The surface that this binder covers on its target, a Cupin domain from Panacagrimonas perspica, has two parts. One is helical, near the C-terminal end of the target, and mixes acidic, basic and hydrophobic side chains. The other is made of loops, where a methionine, a run of prolines and several histidines and serines lie exposed. Cupins are a large family of proteins built around a small β-barrel. The structures and the outcomes on this page are all computed, and no experiment has tested them.

Target, Cupin domain: MSTKPFVVGPDQRPSALSVMGAKITPLAPEAAMSDLQVTYQTGEEGVGPPPHSHNWDESFFITKGEVLFTCDGSTSKCNAGTFVHVLGGTVHAFSFGPGGGEILEITGKGSNAIRMFTDISQESARVR

Binder, starting design: MSRKRRKVLEFLRRLHPKFGRALRNLRRIFRNYKDNEEDVRNLVRYFRRQYAKAERELARALR

The binder is a 63-residue minibinder with two helices that matter here. Helix 1 runs along the target's C-terminal helices: F19, N25, L26, I29, F30 and Y33 meet target residues I120, E123, V127, D119, M116, R115 and N112. Helix 2 lies over the loops: D39 reaches target H52 and S53, while L43, Y46 and F47 gather around target M20 and P50. F47 also reaches I120, and Y51, further along, packs on V127. A loop joins the two helices. Each candidate below carries its substitutions on the reference, meaning the best design so far, which at first is the starting design.

The first candidate is F30V + L43V. F30, on helix 1, packs on target I120. L43, on helix 2, packs on target M20 and P50. Both substitutions keep a hydrophobic side chain but make it smaller.

The candidate is inferior by the score, and the starting design remains the reference. Neither valine is placed reliably in the model, so new contacts cannot be read from it. A plausible reason is size: valine covers less of a hydrophobic surface than phenylalanine or leucine.

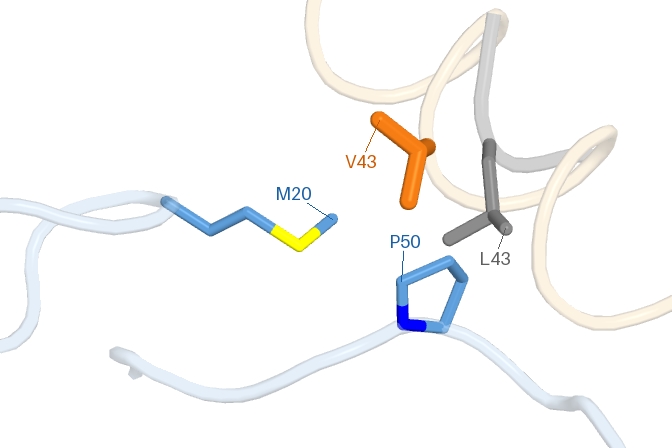
L43V on binder helix 2, laid onto the starting design's pose, with the old side chain in gray, the new one in orange and target residues M20 and P50 in blue. The close-ups each come from a single predicted structure, whose polar contacts are dashed; a bond that most other predictions lack is treated as absent in the text.

A22V + K34G comes next. A22 sits on helix 1 and makes only marginal contact with target E123 and V127. K34 is in the loop, grazing target H52, S53, H54 and M116.

Predicted binding is reduced, so the reference does not change. The model gives no dependable position for V22 or G34, and the contacts do not explain the result. Glycine has no side chain to replace the lysine's light touches, which may be part of it.

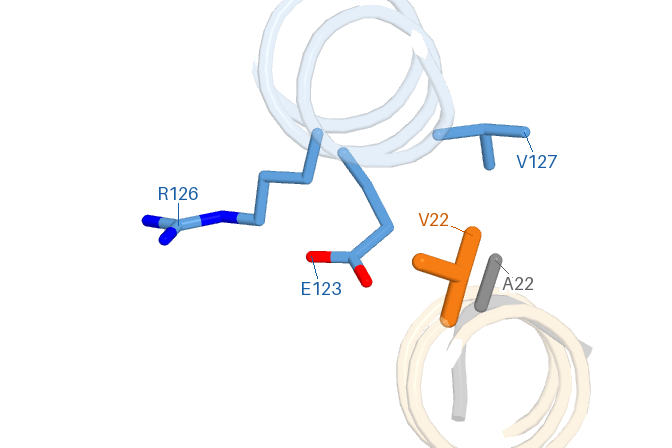
A22V on binder helix 1, near target residues E123, R126 and V127.

The next candidate, A22V + L43F, pairs the same valine with a larger, aromatic side chain at position 43. In the reference, A22 still only grazes E123 and V127, and L43 packs on M20 and P50.

This one outperforms the reference in silico by a wide margin and becomes the new reference. V22 now packs on target E123, R126 and V127, and F43 spreads over M20, P49, P50 and H52. Elsewhere, F30 gains M20, N42 gains P50, and the Y46 side chain hydrogen-bonds to the backbone of target G48, while F19 loses V127 and F47 loses I120. Both new side chains are larger and probably bury more hydrophobic surface, but the two were changed together and the gain cannot be divided between them.

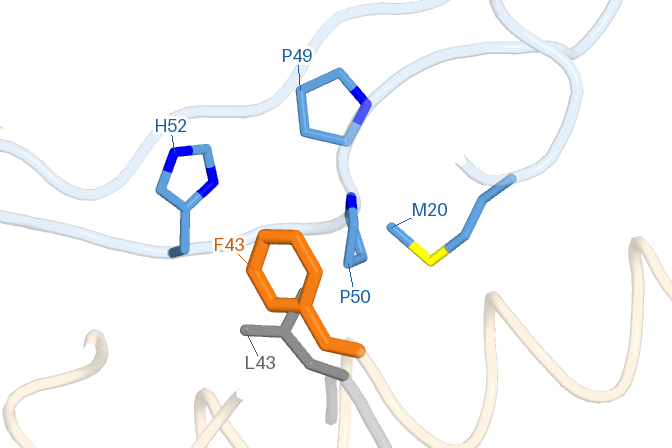
L43F on binder helix 2, with target residues M20, P49, P50 and H52.

D39E + Y46F alters two residues of helix 2. D39 packs on target H52, and its side chain hydrogen-bonds to the backbone of S53. Y46 packs on M20, G48 and P50, and its side chain hydrogen-bonds to the backbone of M20 and G48. Glutamate keeps the charge of D39 but is longer; phenylalanine keeps the ring of Y46 but has no hydroxyl.

The pair is predicted to be strongly deleterious, and the reference stands. Neither new side chain has a trustworthy placement. The extra length of E39 may not suit the spot beside S53, though the model cannot separate the two changes.

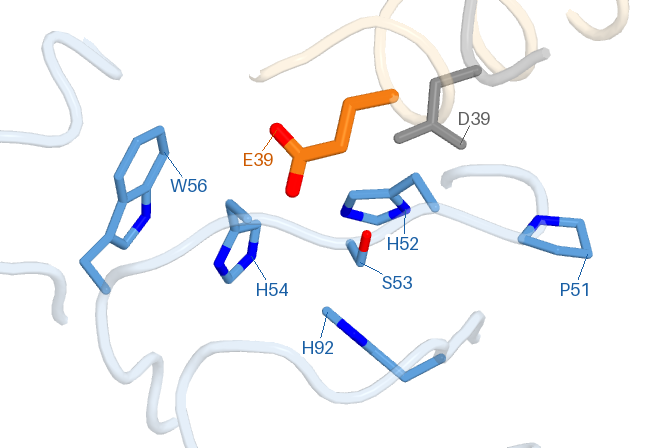
D39E on binder helix 2, laid onto the reference pose, with target residues P51, H52, S53, H54, W56 and H92.

In Y46A + F47Y, the tyrosine that touches M20, G48 and P50 becomes alanine, and its neighbor F47, which packs on M20, gains a hydroxyl.

Predicted affinity decreases sharply, and the candidate is set aside. A46 keeps only P50, whereas Y47 still packs on M20. Alanine is probably too small to fill the space over M20, although a share of the loss may belong to Y47.

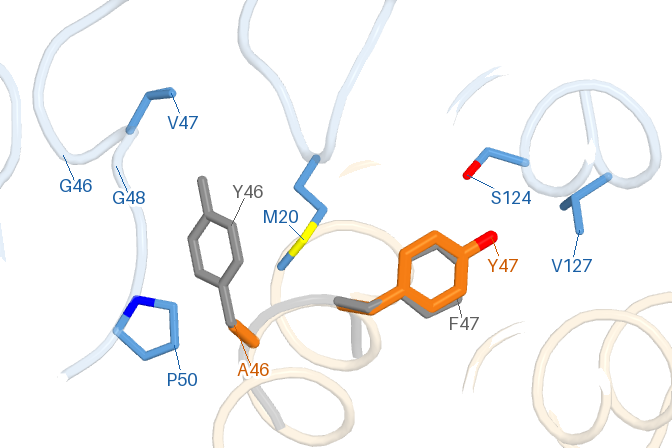
Y46A and F47Y on binder helix 2, with target residues M20, G46, V47, G48, P50, S124 and V127.

D35P + Q50I joins a loop residue to one on helix 2. D35 has slight contact with target H54, and Q50 packs on target M20. Proline is the more rigid residue, and isoleucine exchanges a polar side chain for a hydrophobic one.

The candidate underperforms in silico, and by a lot, so nothing is carried forward. Neither P35 nor I50 is modelled with confidence. The contacts leave the cause open.

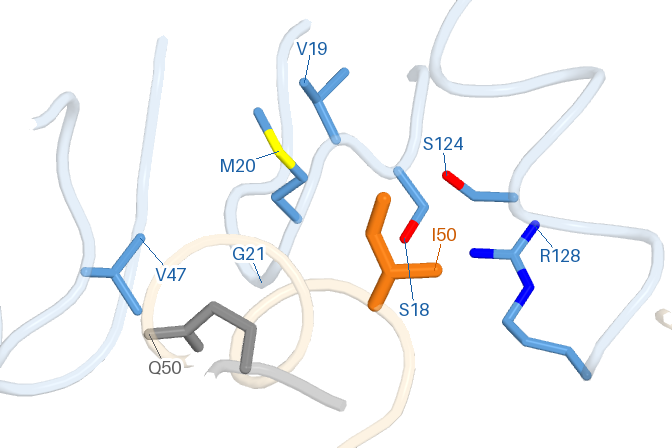
Q50I on binder helix 2, laid onto the reference pose, with target residues S18, V19, M20, G21, V47, S124 and R128.

Three helix 2 residues change in D39T + F43L + Y46A. D39 holds H52 and the backbone of S53, F43 covers M20, P49, P50 and H52, and Y46 touches M20, G48 and P50.

By the score this is far inferior, and the reference is kept. None of the three new side chains has a reliable pose. L43 and A46 are both smaller than the residues they replace, so thinner cover over M20 and P50 is a likely contributor. No single substitution can be blamed.

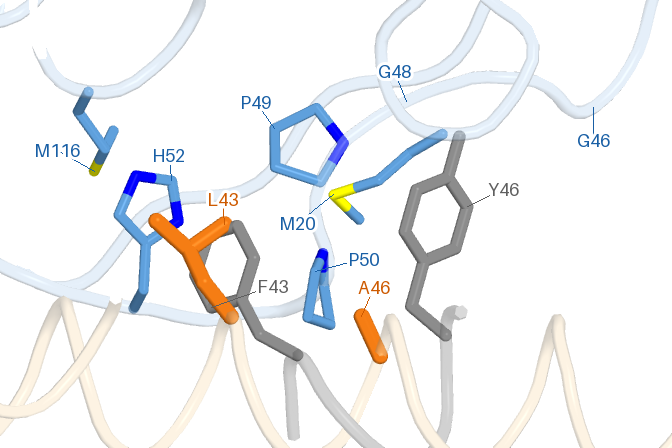
F43L and Y46A on binder helix 2, with target residues M20, G46, G48, P49, P50, H52 and M116.

Y33F + N42Q + Y46K spans both helices. Y33, near the end of helix 1, packs on target N112, R115, M116 and D119 and hydrogen-bonds to D119. N42, on helix 2, packs on P50, and its side chain hydrogen-bonds to the backbone of P51. Y46 has the contacts already described.

Predicted binding is much reduced, leaving the reference as it was. The new side chains cannot be placed with confidence. One likely factor is that K46 brings a charge to a spot where the reference packs on M20 and P50, but F33 also lacks the hydroxyl that could bond to D119, and the three effects are not separated.

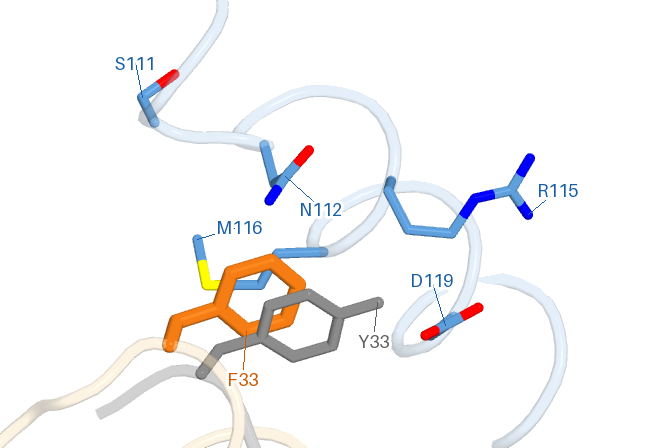
Y33F on binder helix 1, with target residues S111, N112, R115, M116 and D119.

H16R + D35F follows. H16, on helix 1, has no lasting contact with the target. D35, in the loop, only brushes target H54. The second substitution replaces a charged side chain with a large aromatic one.

The candidate is superior by the score and becomes the reference. R16 still touches nothing on the target, while F35 packs on H54, W56 and M116. F19 regains V127 and F47 picks up S124; V22 gives up R126, F30 gives up M20 and N42 gives up P50. The aromatic ring probably suits this group of aromatic and hydrophobic neighbors better than a charge does, although H16R came along and its share is unknown.

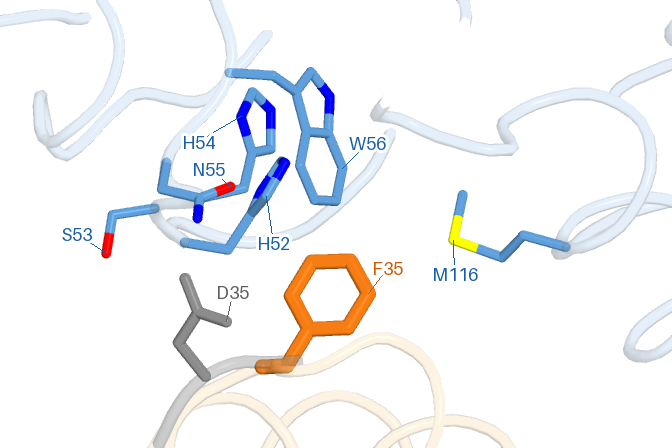
D35F in the binder loop, with target residues H52, S53, H54, N55, W56 and M116.

N25S + F47I makes two milder changes. N25, on helix 1, packs on target E123 and hydrogen-bonds to it. F47, on helix 2, packs on M20 and S124.

The pair is predicted to be neutral, and the reference is retained. S25 keeps both the packing and the hydrogen bond to E123. I47 keeps M20 but not S124. Around them, F11 and L15 gain V127 and I29 gains I120, while F19 loses V127 and V22 loses both V127 and E123. Each substitution preserves the character of its site, one small and polar, the other hydrophobic, which may be why little changes.

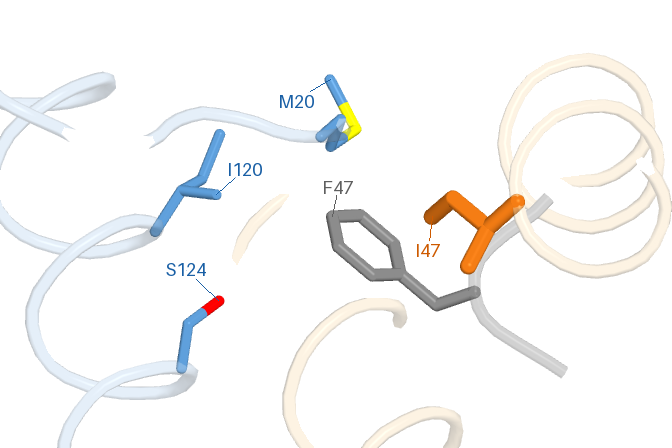
F47I on binder helix 2, with target residues M20, I120 and S124.

Y46W + F47M returns to the same stretch of helix 2. In the current reference, Y46 packs on M20, and its side chain hydrogen-bonds to the backbone of that residue. F47 packs on M20 and S124.

The result is a large predicted drop in affinity, and the reference holds. W46 packs only on P50, and M47 has no steady contact, so neither one touches M20. F11 and L15 gain V127, and the K18 side chain hydrogen-bonds to the backbone of target R126, but F19 and V22 lose V127 and V22 also loses E123. Tryptophan may simply be too bulky for the place beside M20.

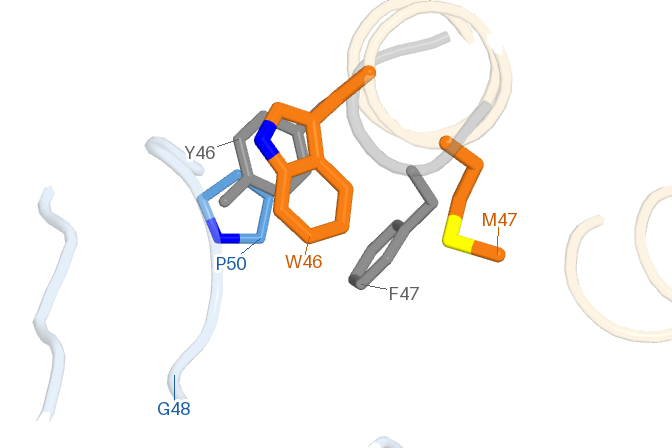
Y46W and F47M on binder helix 2, with the old binder laid onto the new pose and target residues G48 and P50.

With N25K + Y33D, both substitutions fall on helix 1. N25 packs on and hydrogen-bonds to E123. Y33 packs on N112, R115, M116 and D119 and hydrogen-bonds to D119.

The candidate is predicted to be highly deleterious, and the reference is unchanged. Neither side chain is confidently posed. D33 would set a negative charge near the negative D119, and would lack the tyrosine's ring, a likely reason for much of the loss. K25 cannot be judged on its own here.

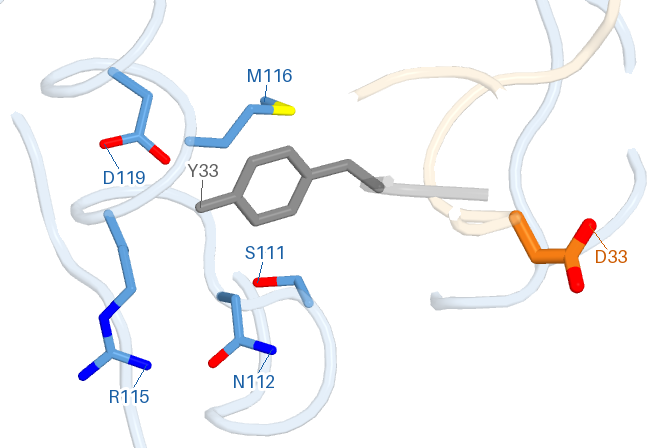
Y33D on binder helix 1, laid onto the reference pose, with target residues S111, N112, R115, M116 and D119.

N25R + F35Y places another basic residue opposite E123 and adds a hydroxyl to the loop aromatic. N25 packs on and hydrogen-bonds to E123; F35 packs on H54, W56 and M116.

It is inferior by the score, so the reference stays in place. R25 does form a salt bridge with E123, but it also comes near the target's R126, which has the same charge. Y35 packs on H52, H54 and M116, no longer on W56. L15 gains V127, I29 gains I120 and F30 gains M20, while Y33 stops packing on D119. Repulsion from R126 may offset the salt bridge, though Y35 could equally account for the loss.

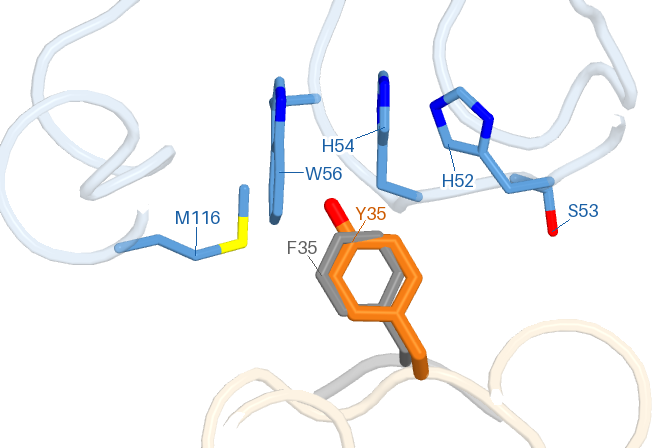
F35Y in the binder loop, with target residues H52, S53, H54, W56 and M116.

F35M + N36K + F43L changes two loop residues and one on helix 2. F35 packs on H54, W56 and M116, N36 barely reaches S53, and F43 packs on M20, P50 and H52.

Predicted binding is reduced, and the reference remains. M35 has only slight contact with H52 and S53, K36 is as peripheral as N36 was, and L43 keeps M20 and P50 but not H52. D39 gains packing and a hydrogen bond to S53 and Y46 gains P50, while F47 loses S124. Both phenylalanines give way to non-aromatic side chains that reach fewer residues here, which probably matters more than the change at 36.

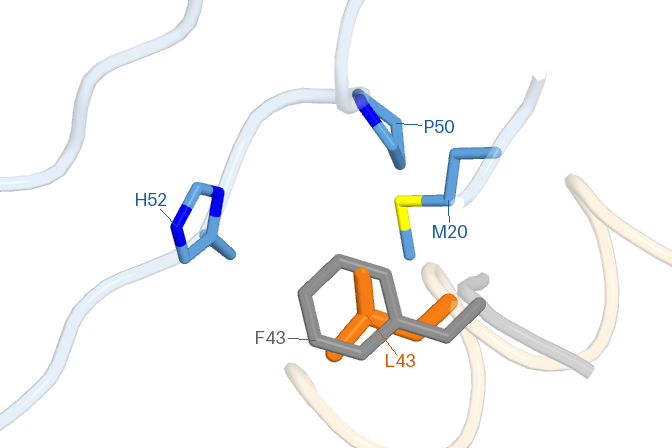
F43L on binder helix 2, with target residues M20, P50 and H52.

In N25H + Y51L, N25 again starts from its contact with E123. Y51, on helix 2, packs on target V127.

The candidate underperforms the reference in silico and is not carried forward. H25 retains both the packing and the hydrogen bond to E123, but L51 has no steady contact with the target. L15 and K18 gain V127 and I29 gains I120, while F19 loses V127, V22 loses E123 and F47 loses S124. Leucine is smaller than tyrosine and may fall short of V127; a cost from H25 is not excluded.

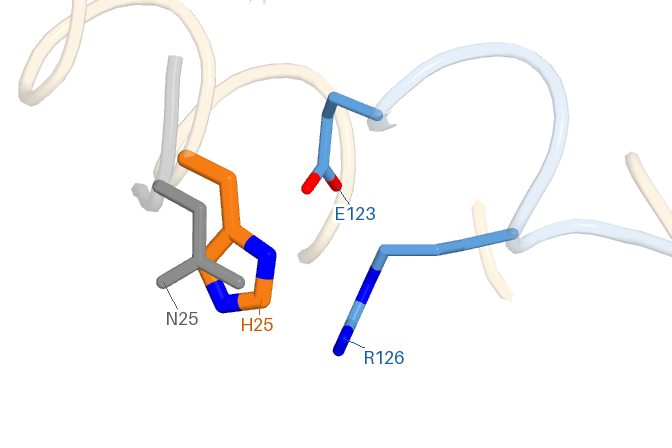
N25H on binder helix 1, with target residues E123 and R126.

R21L + V22D changes adjacent residues of helix 1. R21 has marginal contact with E123, and V22 packs on E123 and V127.

Predicted affinity falls steeply, and the reference survives. L21 packs on E123 and S124, but D22 sits close to E123 with the same negative charge, and the whole pose shifts. N42 gains P50 and Y46 gains G48, including a hydrogen bond to its backbone, while F47 loses S124 and Y51 loses V127. Repulsion between D22 and E123 is the likeliest cause, with some doubt because R21L also removes a positive charge.

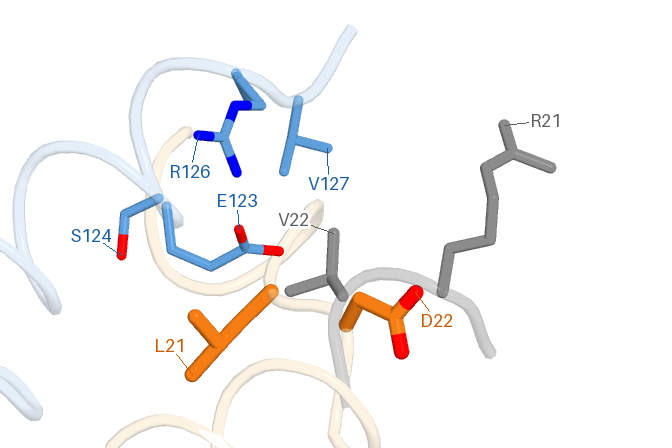
R21L and V22D on binder helix 1, with target residues E123, S124, R126 and V127.

Y46T + Y51M replaces both tyrosines on the target-facing side of helix 2. Y46 packs on M20 and hydrogen-bonds through its side chain to that residue's backbone, and Y51 packs on V127.

The pair is predicted to be deleterious, though not drastically, and the reference is kept. T46 packs on both M20 and P50, and N42 gains P50. M51, however, has no steady contact. The missing aromatic packing on V127 may explain the result, but T46 cannot be cleared.

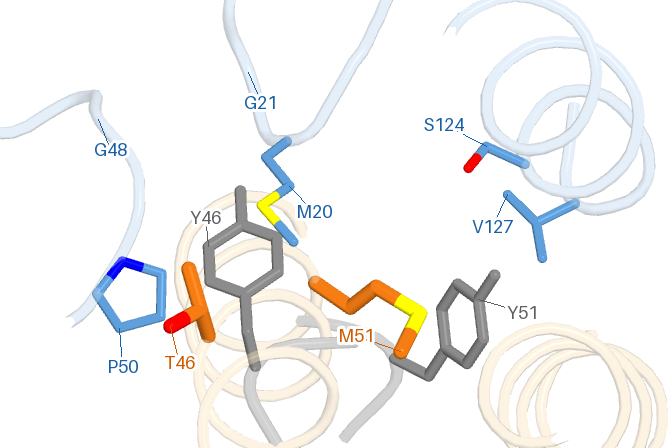
Y46T and Y51M on binder helix 2, with target residues M20, G21, G48, P50, S124 and V127.

F11R + Y46V + Y51F takes up the same two tyrosines and adds a change on helix 1. F11 has no steady contact with the target. Y46 and Y51 start from the contacts just given. Valine is compact and hydrophobic, and phenylalanine is a tyrosine without the hydroxyl.

Predicted binding is improved, and this candidate becomes the reference. V46 packs on M20 and P50, F51 keeps V127, and R11 still touches nothing. L15 now packs on V127 and R128, and the K18 side chain hydrogen-bonds to the backbone of R126. Nonpolar side chains probably suit M20, P50 and V127, but the three changes arrive together and the credit stays shared.

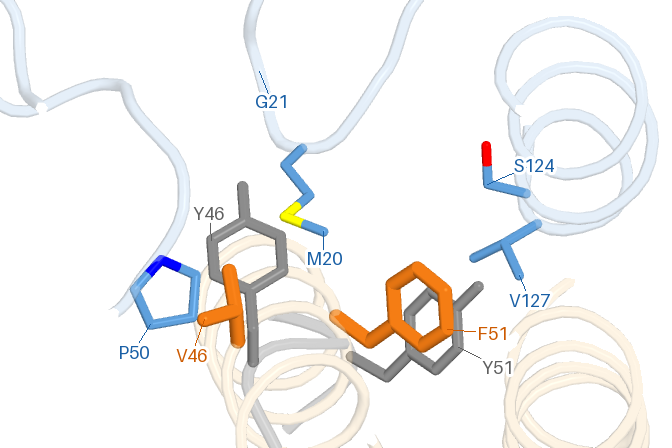
Y46V and Y51F on binder helix 2, with target residues M20, G21, P50, S124 and V127.

L26K + F43Q puts polar side chains at two hydrophobic positions. L26, on helix 1, packs on target I120 and E123. F43, on helix 2, packs on M20, P50 and H52.

The candidate is far inferior by the score, and the reference is not replaced. Neither K26 nor Q43 has a dependable pose. Polar side chains are probably a poor match for I120, M20 and P50, whatever K26 might gain from the charge of E123.

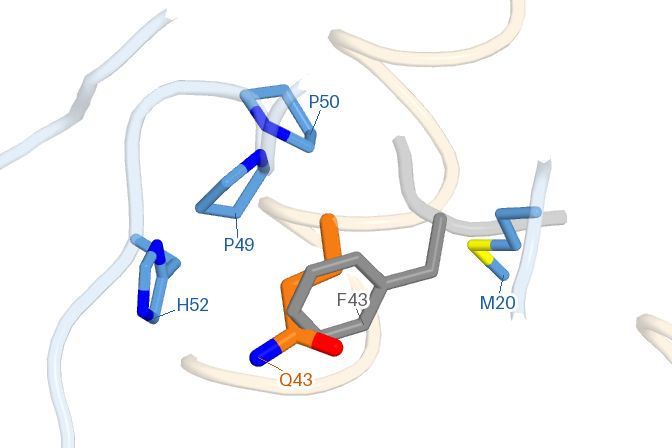
F43Q on binder helix 2, with target residues M20, P49, P50 and H52.

The best design overall is therefore the one that arrived with F11R + Y46V + Y51F. It differs from the starting design by F11R, H16R, A22V, D35F, L43F, Y46V and Y51F, is predicted to be far superior to it, and has a confidently modelled interface.

Best design: MSRKRRKVLERLRRLRPKFGRVLRNLRRIFRNYKFNEEDVRNFVRVFRRQFAKAERELARALR

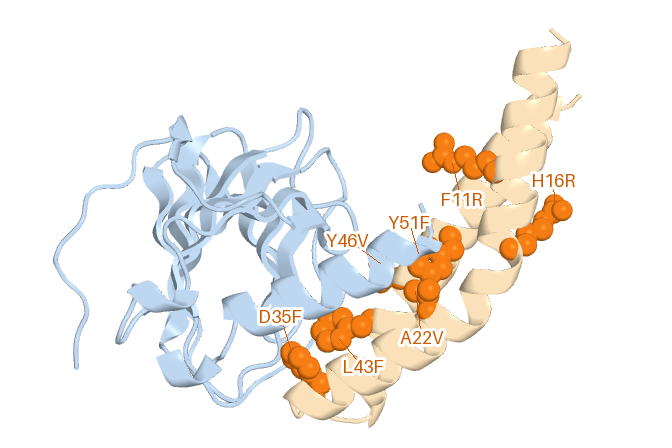
The whole complex of the best design, with the target in pale blue, the binder in pale orange and the side chains that differ from the starting design as orange spheres.

What this target wants, as far as the predictions show, is a hydrophobic core with a few well-placed polar contacts. On helix 2, position 43 favors phenylalanine over M20, P50 and H52; candidates with leucine, valine or glutamine there all score lower than their references, always alongside other changes. Position 46 favors valine, a compact hydrophobic residue. Alanine, lysine and tryptophan appear only in candidates that fare much worse, and the hydrogen bond of Y46 to the target backbone seems dispensable. Position 47 should stay hydrophobic, with phenylalanine or isoleucine both acceptable. Position 51 favors an aromatic ring against V127, since leucine and methionine lose that contact. In the loop, position 35 favors phenylalanine beside H54 and M116.

On helix 1, position 22 favors valine and should not carry a negative charge near E123. L26 and F30 are best left large and hydrophobic against I120. N25 does well as a small polar partner for E123, with serine an apparent equal; a basic residue there brings no predicted gain, perhaps because R126 is near. Y33, which both packs and hydrogen-bonds at D119, and D39, which holds H52 and the backbone of S53, are best kept, although every test of them came with other changes. The changes at 11 and 16 touch nothing on the target, so their value remains unsettled.